# Recognition of a lumazine-binding protein by a minibinder

The target is a lumazine-binding protein from Burkholderiales, or possibly one domain of it.

Target sequence: MEIDAISRALQIYFDVMYECDLEKFDLVFHPTSSLFTMKDGELSVRPFARYRSEIAARTPPKSVSQPRMDAILQIAVLSPEIAFAQVRVRLFEKVFIDNLNLLKFDGRWMIVAKIFHHARTIAAA

Starting binder sequence: DYIQATLRQKEDDDDATANLVLILTGDGILFSDDDVKAIESDGDISVKRDGNRFTITIKAPSQASAVKKAIKIADLAYENYKKSKQ

Predicted complex (target, then binder):
């Protein structure tokens, strides 16, 4: 069912962020996807190929056994093929809230847009 | 011709437990009275109905556990909805 299938796709997405695994990245990010945010009042857009290259170059949080703060904050299913998800992800000291727009392609839920917000920075102990 | 579903975390929970809200809306039959009784037999789950909208609150020791419960409830609603449209 749709919530179950979307939840499984989101678990893969969390693993991508933790592991920086490109095979998992390709399972959940559609090639037409882009990332969007506002940085210093200006639009920032990262198309799929650029983001994929950044994931390949990142130091994965897994390499330092970082505690995870993954959470599904919201899943909204609008139709059998259209959904929205809001999730939380930690990348080192930064905590992000990601708004993910998903479409269903050939029975698989894939991200076509990610709009993200750096929500807080965890204070060093 | 389909169910709209929203699953979200309630903001006033700490990280030690999970408290999720599943909201299901559809123009068909989502749950019988017996279904609601069965769902609420789990003391950590409550169901409220307002017309064609069901609001289900799920408490669990982890988000993963709460999400699994939400999936089962949503799957039941989807199966009922499909039958009601045949």
């Amino acid at each position: 069912m749709e919530i179950d299938a979307i939840s499984r796709a989101l678990q893969i997405y969390f693993d991508v962020m933790y592991e920086c695994d490109l095979e998992k990245f390709d399972l959940v990010f559609h090639p037409t996807s882009s990332l969007f945010t506002m940085k210093d009042g200006e639009l920032s857009v990262r198309p799929f190929a650029r983001y994929r290259s950044e994931i390949a170059a990142r130091t994965p949080p897994k390499s330092v056994s970082q505690p995870r703060m993954d959470a599904i904050l919201q899943i909204a299913v609008l139709s059998p093929e259209i959904a929205f998800a809001q999730v939380r992800v930690r990348l080192f000291e930064k905590v992000f809230i990601d708004n993910l727009n998903l479409l269903k392609f050939d029975g698989r839920w894939m991200i076509v847009a990610k709009i993200f917000h750096h929500a807080r920075t965890i204070a060093a102990a | 011709d389909y169910i709209q579903a929203t699953l979200r975390q309630k903001e006033d929970d700490d990280d030690a437990t999970a408290n999720l809200v599943l909201i299901l809306t559809g123009d068909g039959i989502l749950f019988s009275d017996d279904d609601v009784k069965a769902i609420e037999s789990d003391g950590d789950i409550s169901v409220k109905r307002d017309g064609n909208r069901f609001t289900i609150t799920i408490k669990a020791p982890s988000q993963a556990s709460a999400v699994k419960k939400a999936i089962k409830i949503a799957d039941l609603a989807y199966e009922n909805y499909k039958k009601s449209k045949q």

All structures and binding effects described here are computed by a model, not measured.

## The first strand and its flanking loops

With Tyr2Phe, the binder likely ranks alongside the starting design, which remains the baseline. In the binder's N-terminal loop, Tyr2 rests against target Ser79 and Pro80. Phenylalanine keeps both contacts and adds target Val77 and Leu78, but this wider nonpolar contact brings no clear advantage.

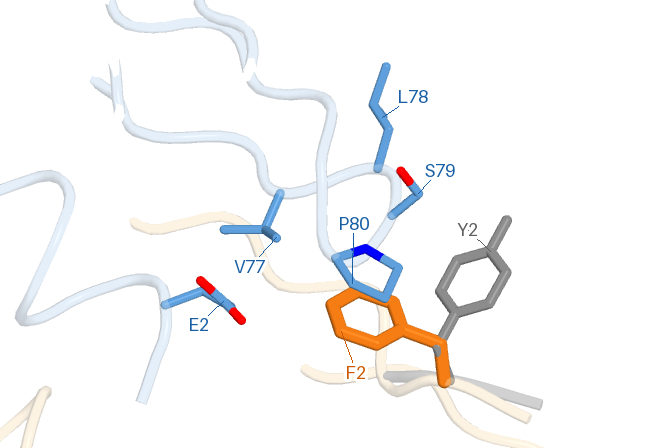
Tyr2Phe, with the old side chain in gray, the new one in orange, and target Glu2, Val77, Leu78, Ser79 and Pro80 in blue. Throughout, dashed lines are the polar contacts of just the one model drawn; the text follows the consensus of the predictions, so the two can differ.

The binder bearing Leu7Tyr is predicted to engage the target far more tightly, and it becomes the baseline. Position 7, in the first strand, keeps its backbone hydrogen bond to target Ile75 but gives up leucine's packing against target Ile3. Binder Gln9 gains a hydrogen bond to the backbone of target Ile72, and binder Glu11 gains contacts with target Leu73 and Arg88, while binder Thr6, Gln63 and Asp75 lose contacts. The benefit may therefore be indirect, arising from how the strand and the following loop settle.

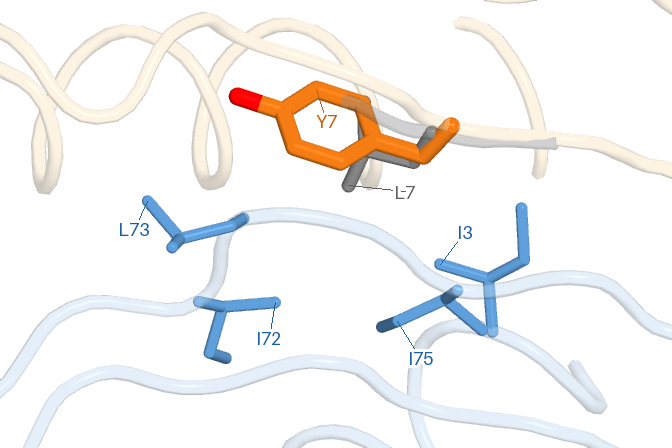
Leu7Tyr beside target Ile3, Ile72, Leu73 and Ile75.

Introduced into this new baseline, Tyr2Phe produces a large predicted loss in binding. Tyr2 now only grazes target Leu78 and Pro80, yet without its hydroxyl the binder cannot be placed reliably. Such light contacts do not explain the loss, but a mutation tolerated in one background evidently need not be tolerated in another.

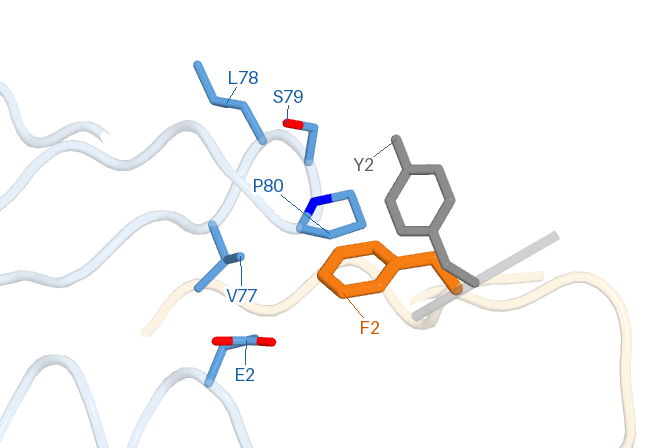
Tyr2Phe with target Glu2 and Val77 through Pro80.

The Glu11Asp change is expected to help binding and is carried forward. In the loop after the first strand, Glu11 lies against target Leu73, Arg88 and Ile97, makes a backbone hydrogen bond to Arg88, and forms salt bridges with target Arg88 and Arg120. Aspartate, one methylene shorter, retains only the Leu73 contact and the salt bridges. It may hold the same charge near the arginines with less flexibility to surrender.

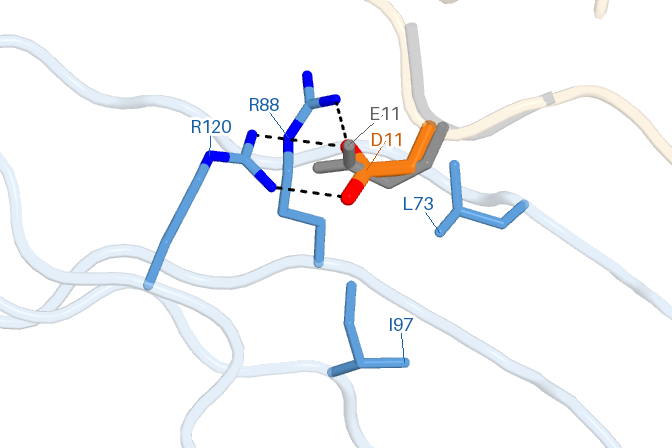
Glu11Asp among target Leu73, Arg88, Ile97 and Arg120.

## The second strand and the second helix

Against the target, the Leu20Tyr mutant is predicted to perform far worse than the baseline. Leu20, in the binder's second strand, only brushes target Ile3, and the tyrosine mutant has no well-defined placement. The larger, more polar ring may disturb the binder's own packing.

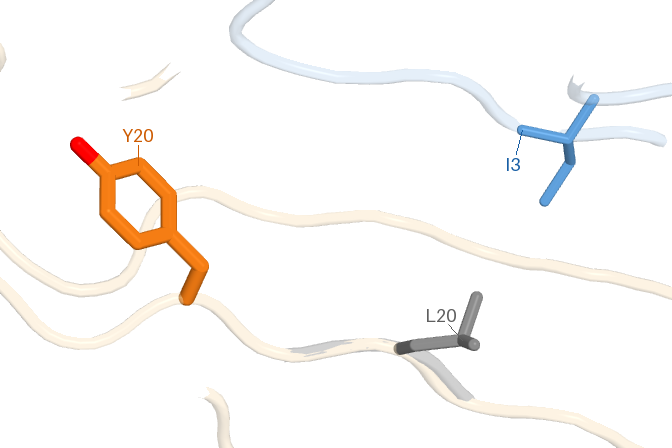
Leu20Tyr laid onto the earlier design's pose, near target Ile3.

As a result of Val67Ile, much of the computed affinity is lost. Either side chain, projecting from the binder's second helix, meets target Ile72. Binder Tyr7 and Asp12 gain contacts, but binder Gln63 loses its hydrogen bond to target Arg88. The extra carbon may shift a closely fitted helix in a way that the new contacts do not repay.

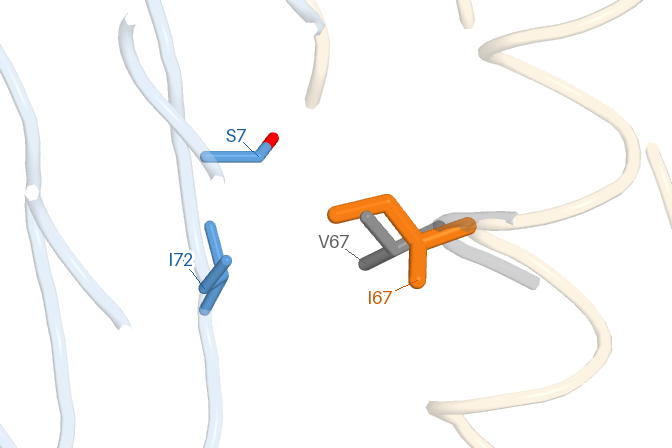
Val67Ile with target Ser7 and Ile72.

## Acidic side chains in the loop and helix

With Asp11Trp, the binder likely ranks far below the baseline. Asp11 touches target Leu73 and pairs with target Arg88 and Arg120, whereas the mutant yields no dependable complex. A bulky, neutral indole cannot form those salt bridges, which suggests that this site favors a compact negative charge.

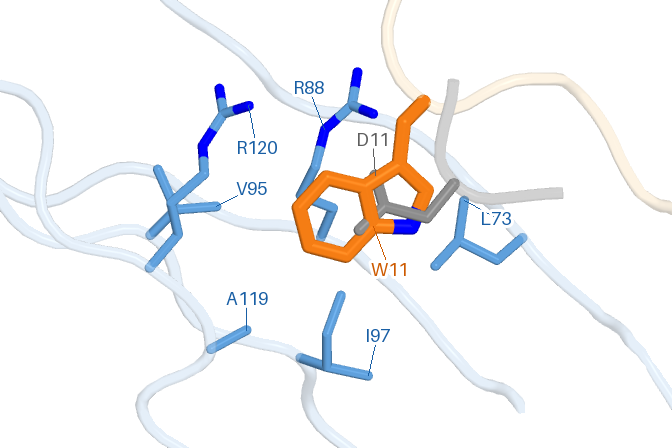
Asp11Trp with target Leu73, Arg88, Val95, Ile97, Ala119 and Arg120.

The binder bearing Asp75Asn is modelled as engaging the target about as tightly as the baseline does, and is not kept. Asp75, in the second helix, hydrogen bonds to the backbone of target Met1 but sits near the like charge of target Asp4. Asparagine instead touches and hydrogen bonds to Asp4, while binder Ala74 reaches Met1. Relief of the repulsion seems to amount to an even trade.

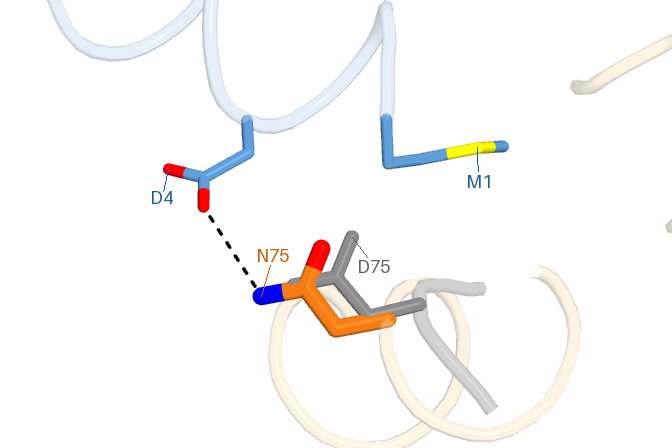
Asp75Asn beside target Met1 and Asp4.

## Along the paired strand and into the loop

Introduced into the baseline, the reversion Tyr7Leu produces a large loss in predicted binding. Leucine keeps the backbone bond to target Ile75 and recovers its contact with target Ile3, and binder Gln63 returns to target Ile72. However, binder Gln9 loses its bond to Ile72, and binder Asp11 parts from target Leu73 and Arg88. This supports the idea that tyrosine acts by positioning the residues that follow it.

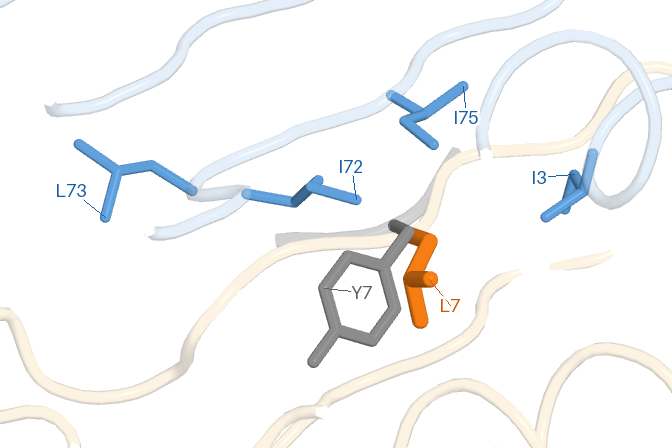
Tyr7Leu beside target Ile3, Ile72, Leu73 and Ile75.

The Lys10Val change is expected to hurt binding. Lys10, in the binder's loop, only skims target Leu73, and valine makes no lasting contact. Although binder Tyr7 gains packing against target Ile72, binder Gln9 and Asp11 lose the same contacts as in the reversion. A β-branched residue here may bend the loop away from its partners.

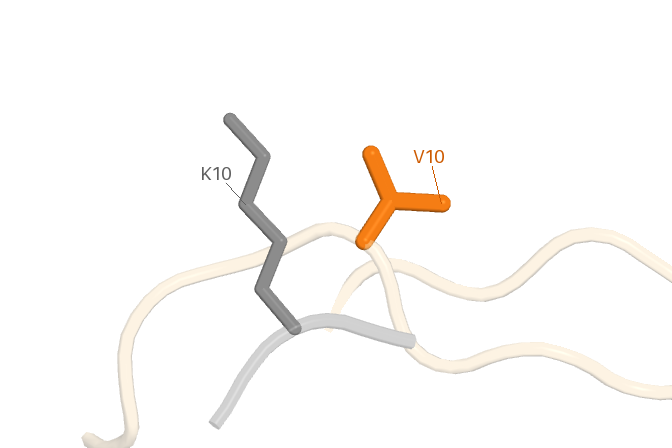
Lys10Val, with no target residue close enough to be drawn.

The Gln4Val mutant performs on par with the baseline in the predictions, so glutamine stays. At this early position in the first strand, both side chains lie at the fringe of target Val77 and Leu78. Neither contributes much contact, which probably explains why polar and nonpolar residues serve equally.

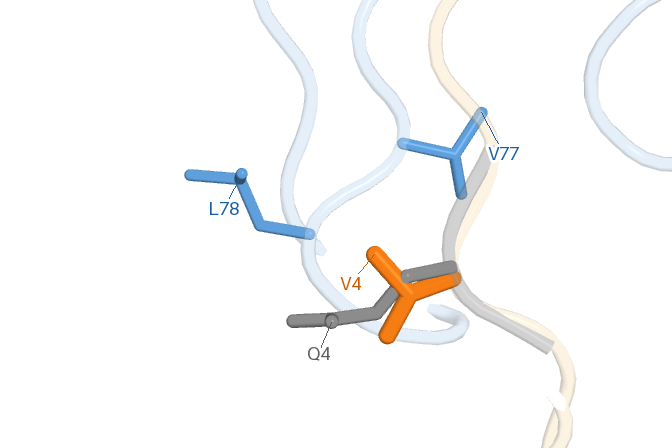
Gln4Val near target Val77 and Leu78.

As a result of Asp13Gly, predicted affinity toward the target falls. Asp13, in the binder's loop, forms a salt bridge with target Arg88. Glycine has no persistent contact, and binder Asp11 also loses its bridge to target Arg120. Both the missing charge and a looser backbone could contribute.

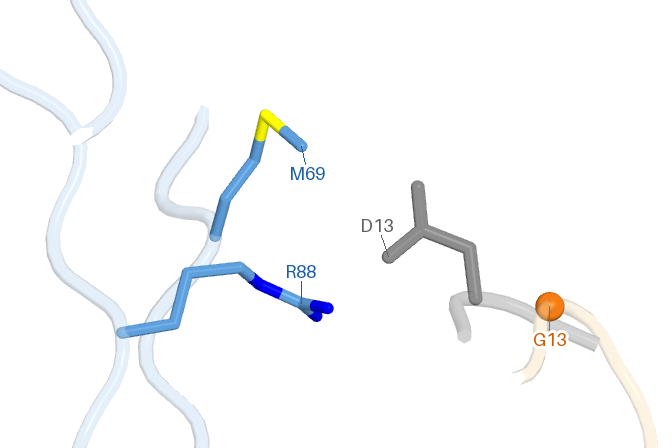
Asp13Gly with target Met69 and Arg88.

## Polar side chains in the helix and N-terminal segment

With Gln63Met, the binder likely ranks far below the baseline. Gln63, in the second helix, hydrogen bonds to target Arg88, and its replacement leaves the binder's position uncertain. Methionine is similar in size but lacks the amide oxygen, a good acceptor for arginine. The same bond disappears with Val67Ile, strengthening the inference that it matters in this background.

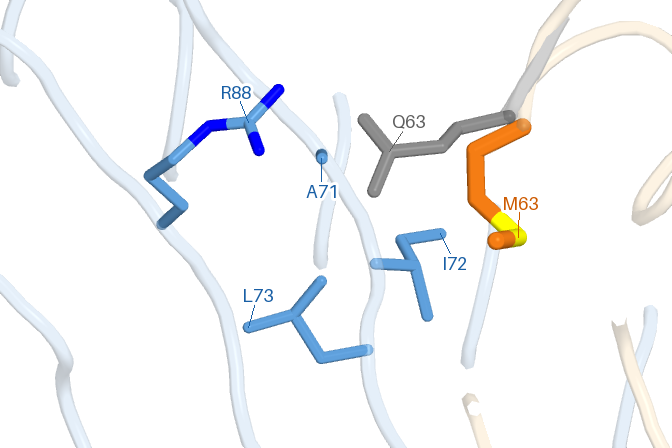
Gln63Met laid onto the earlier design's pose, with target Ala71, Ile72, Leu73 and Arg88.

The binder bearing Tyr2Ser is predicted to engage the target far less tightly than the baseline does. Tyr2 makes only glancing contact with target Leu78, yet the serine mutant finds no convincing binding mode. The contacts again offer no explanation, though a hydroxyl without the ring appears insufficient.

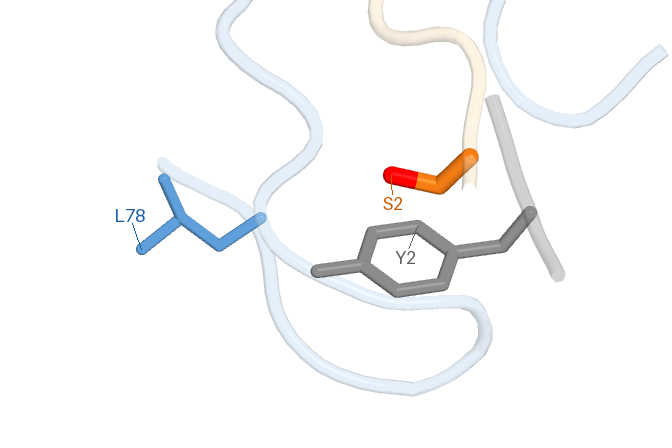
Tyr2Ser near target Leu78.

Introduced into the baseline, Thr6Ala produces a large computed loss in binding. Thr6, in the first strand, lightly touches target Ile75 and Ala76, and with alanine the complex becomes ill-defined. Threonine favors β structure more than alanine does, so its role may be to keep the strand in shape for pairing.

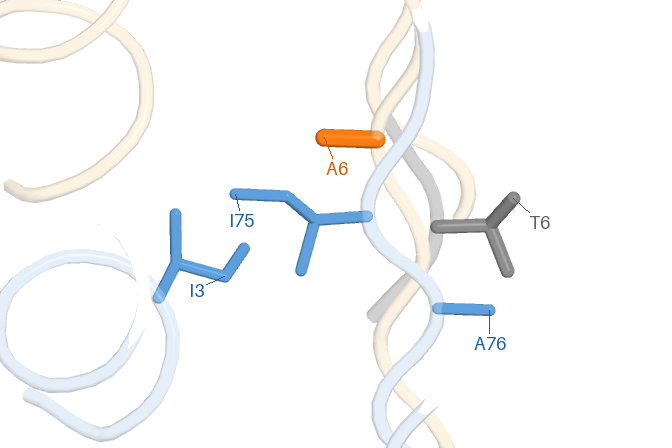
Thr6Ala with target Ile3, Ile75 and Ala76.

## Around target Leu73

The Gln9Val change is predicted to help binding, and this mutant becomes the baseline. At the end of the first strand, valine gives up glutamine's hydrogen bond to the backbone of target Ile72 but keeps both backbone pairing and packing with target Leu73. A nonpolar, strand-favoring residue plausibly suits this leucine neighbor better. The Ile72 bond thus appears dispensable, and its loss in earlier mutants may have been a symptom of a shifted strand.

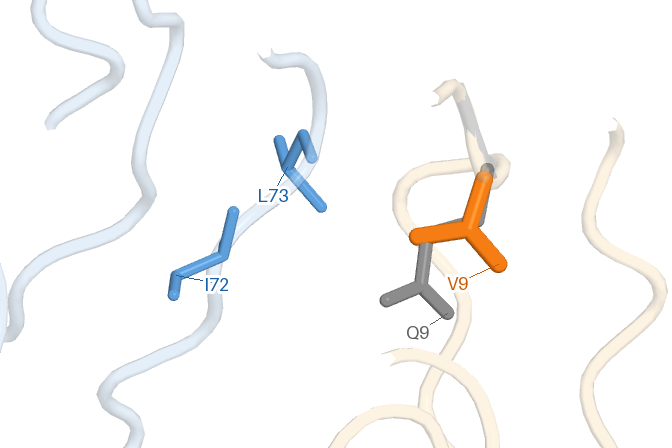
Gln9Val beside target Ile72 and Leu73.

Against the target, the Asp12Tyr mutant is expected to perform worse than the baseline. Asp12, in the binder's loop, scarcely reaches target Arg88, whereas tyrosine settles onto target Leu73 and Ile97. Binder Asp15 gains a salt bridge to Arg88, and binder Gln63 gains contacts with target Ala71 and Ile72. Binder Asp11, however, loses Leu73 and both arginines, so the ring seems to displace a more valuable neighbor.

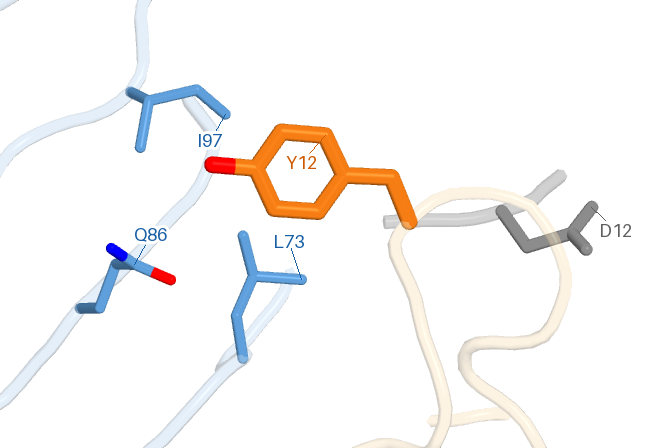
Asp12Tyr with target Leu73, Gln86 and Ile97.

## The interface as a whole

The best design is Leu7Tyr/Gln9Val/Glu11Asp, which has a confidently modelled interface and is predicted to bind far better than the starting design.

Final binder sequence: DYIQATYRVKDDDDDATANLVLILTGDGILFSDDDVKAIESDGDISVKRDGNRFTITIKAPSQASAVKKAIKIADLAYENYKKSKQ

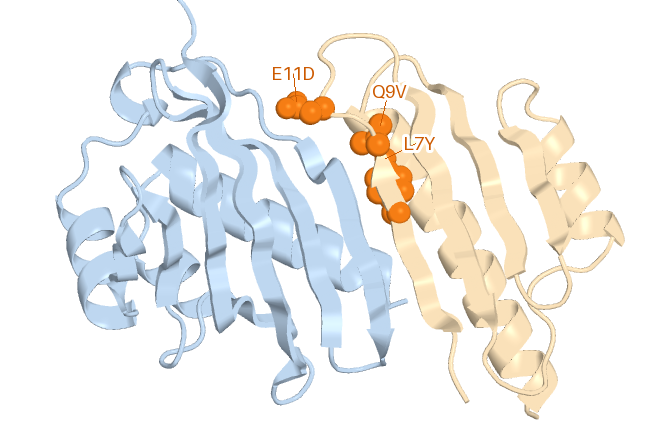
The final complex, with the target in pale blue, the binder in pale orange, and side chains that differ from the start as orange spheres.

The predictions favor a binder strand whose backbone pairs through Ala5, Tyr7 and Val9 with target Val77, Ile75 and Leu73. They prefer tyrosine to leucine at position 7, and a small β-branched hydrophobe at position 9. Beyond the strand, they favor short acidic side chains, with Asp11 facing target Arg88 and Arg120 and Asp13 in support. In the second helix, they favor an amide at position 63 for target Arg88 and valine at position 67 against target Ile72. Binder Ile71, Ala74, Asp75 and Tyr78 cover target Met1 and Asp4, and position 75 accepts either acid or amide.

The changes to avoid are added bulk at binder positions 11, 12, 20 and 67, and loop mutations that draw Asp11 away from the arginines. Binder Tyr2, Thr6 and Lys10 are also best retained, since in these predictions a residue with little direct contact is not necessarily free to change.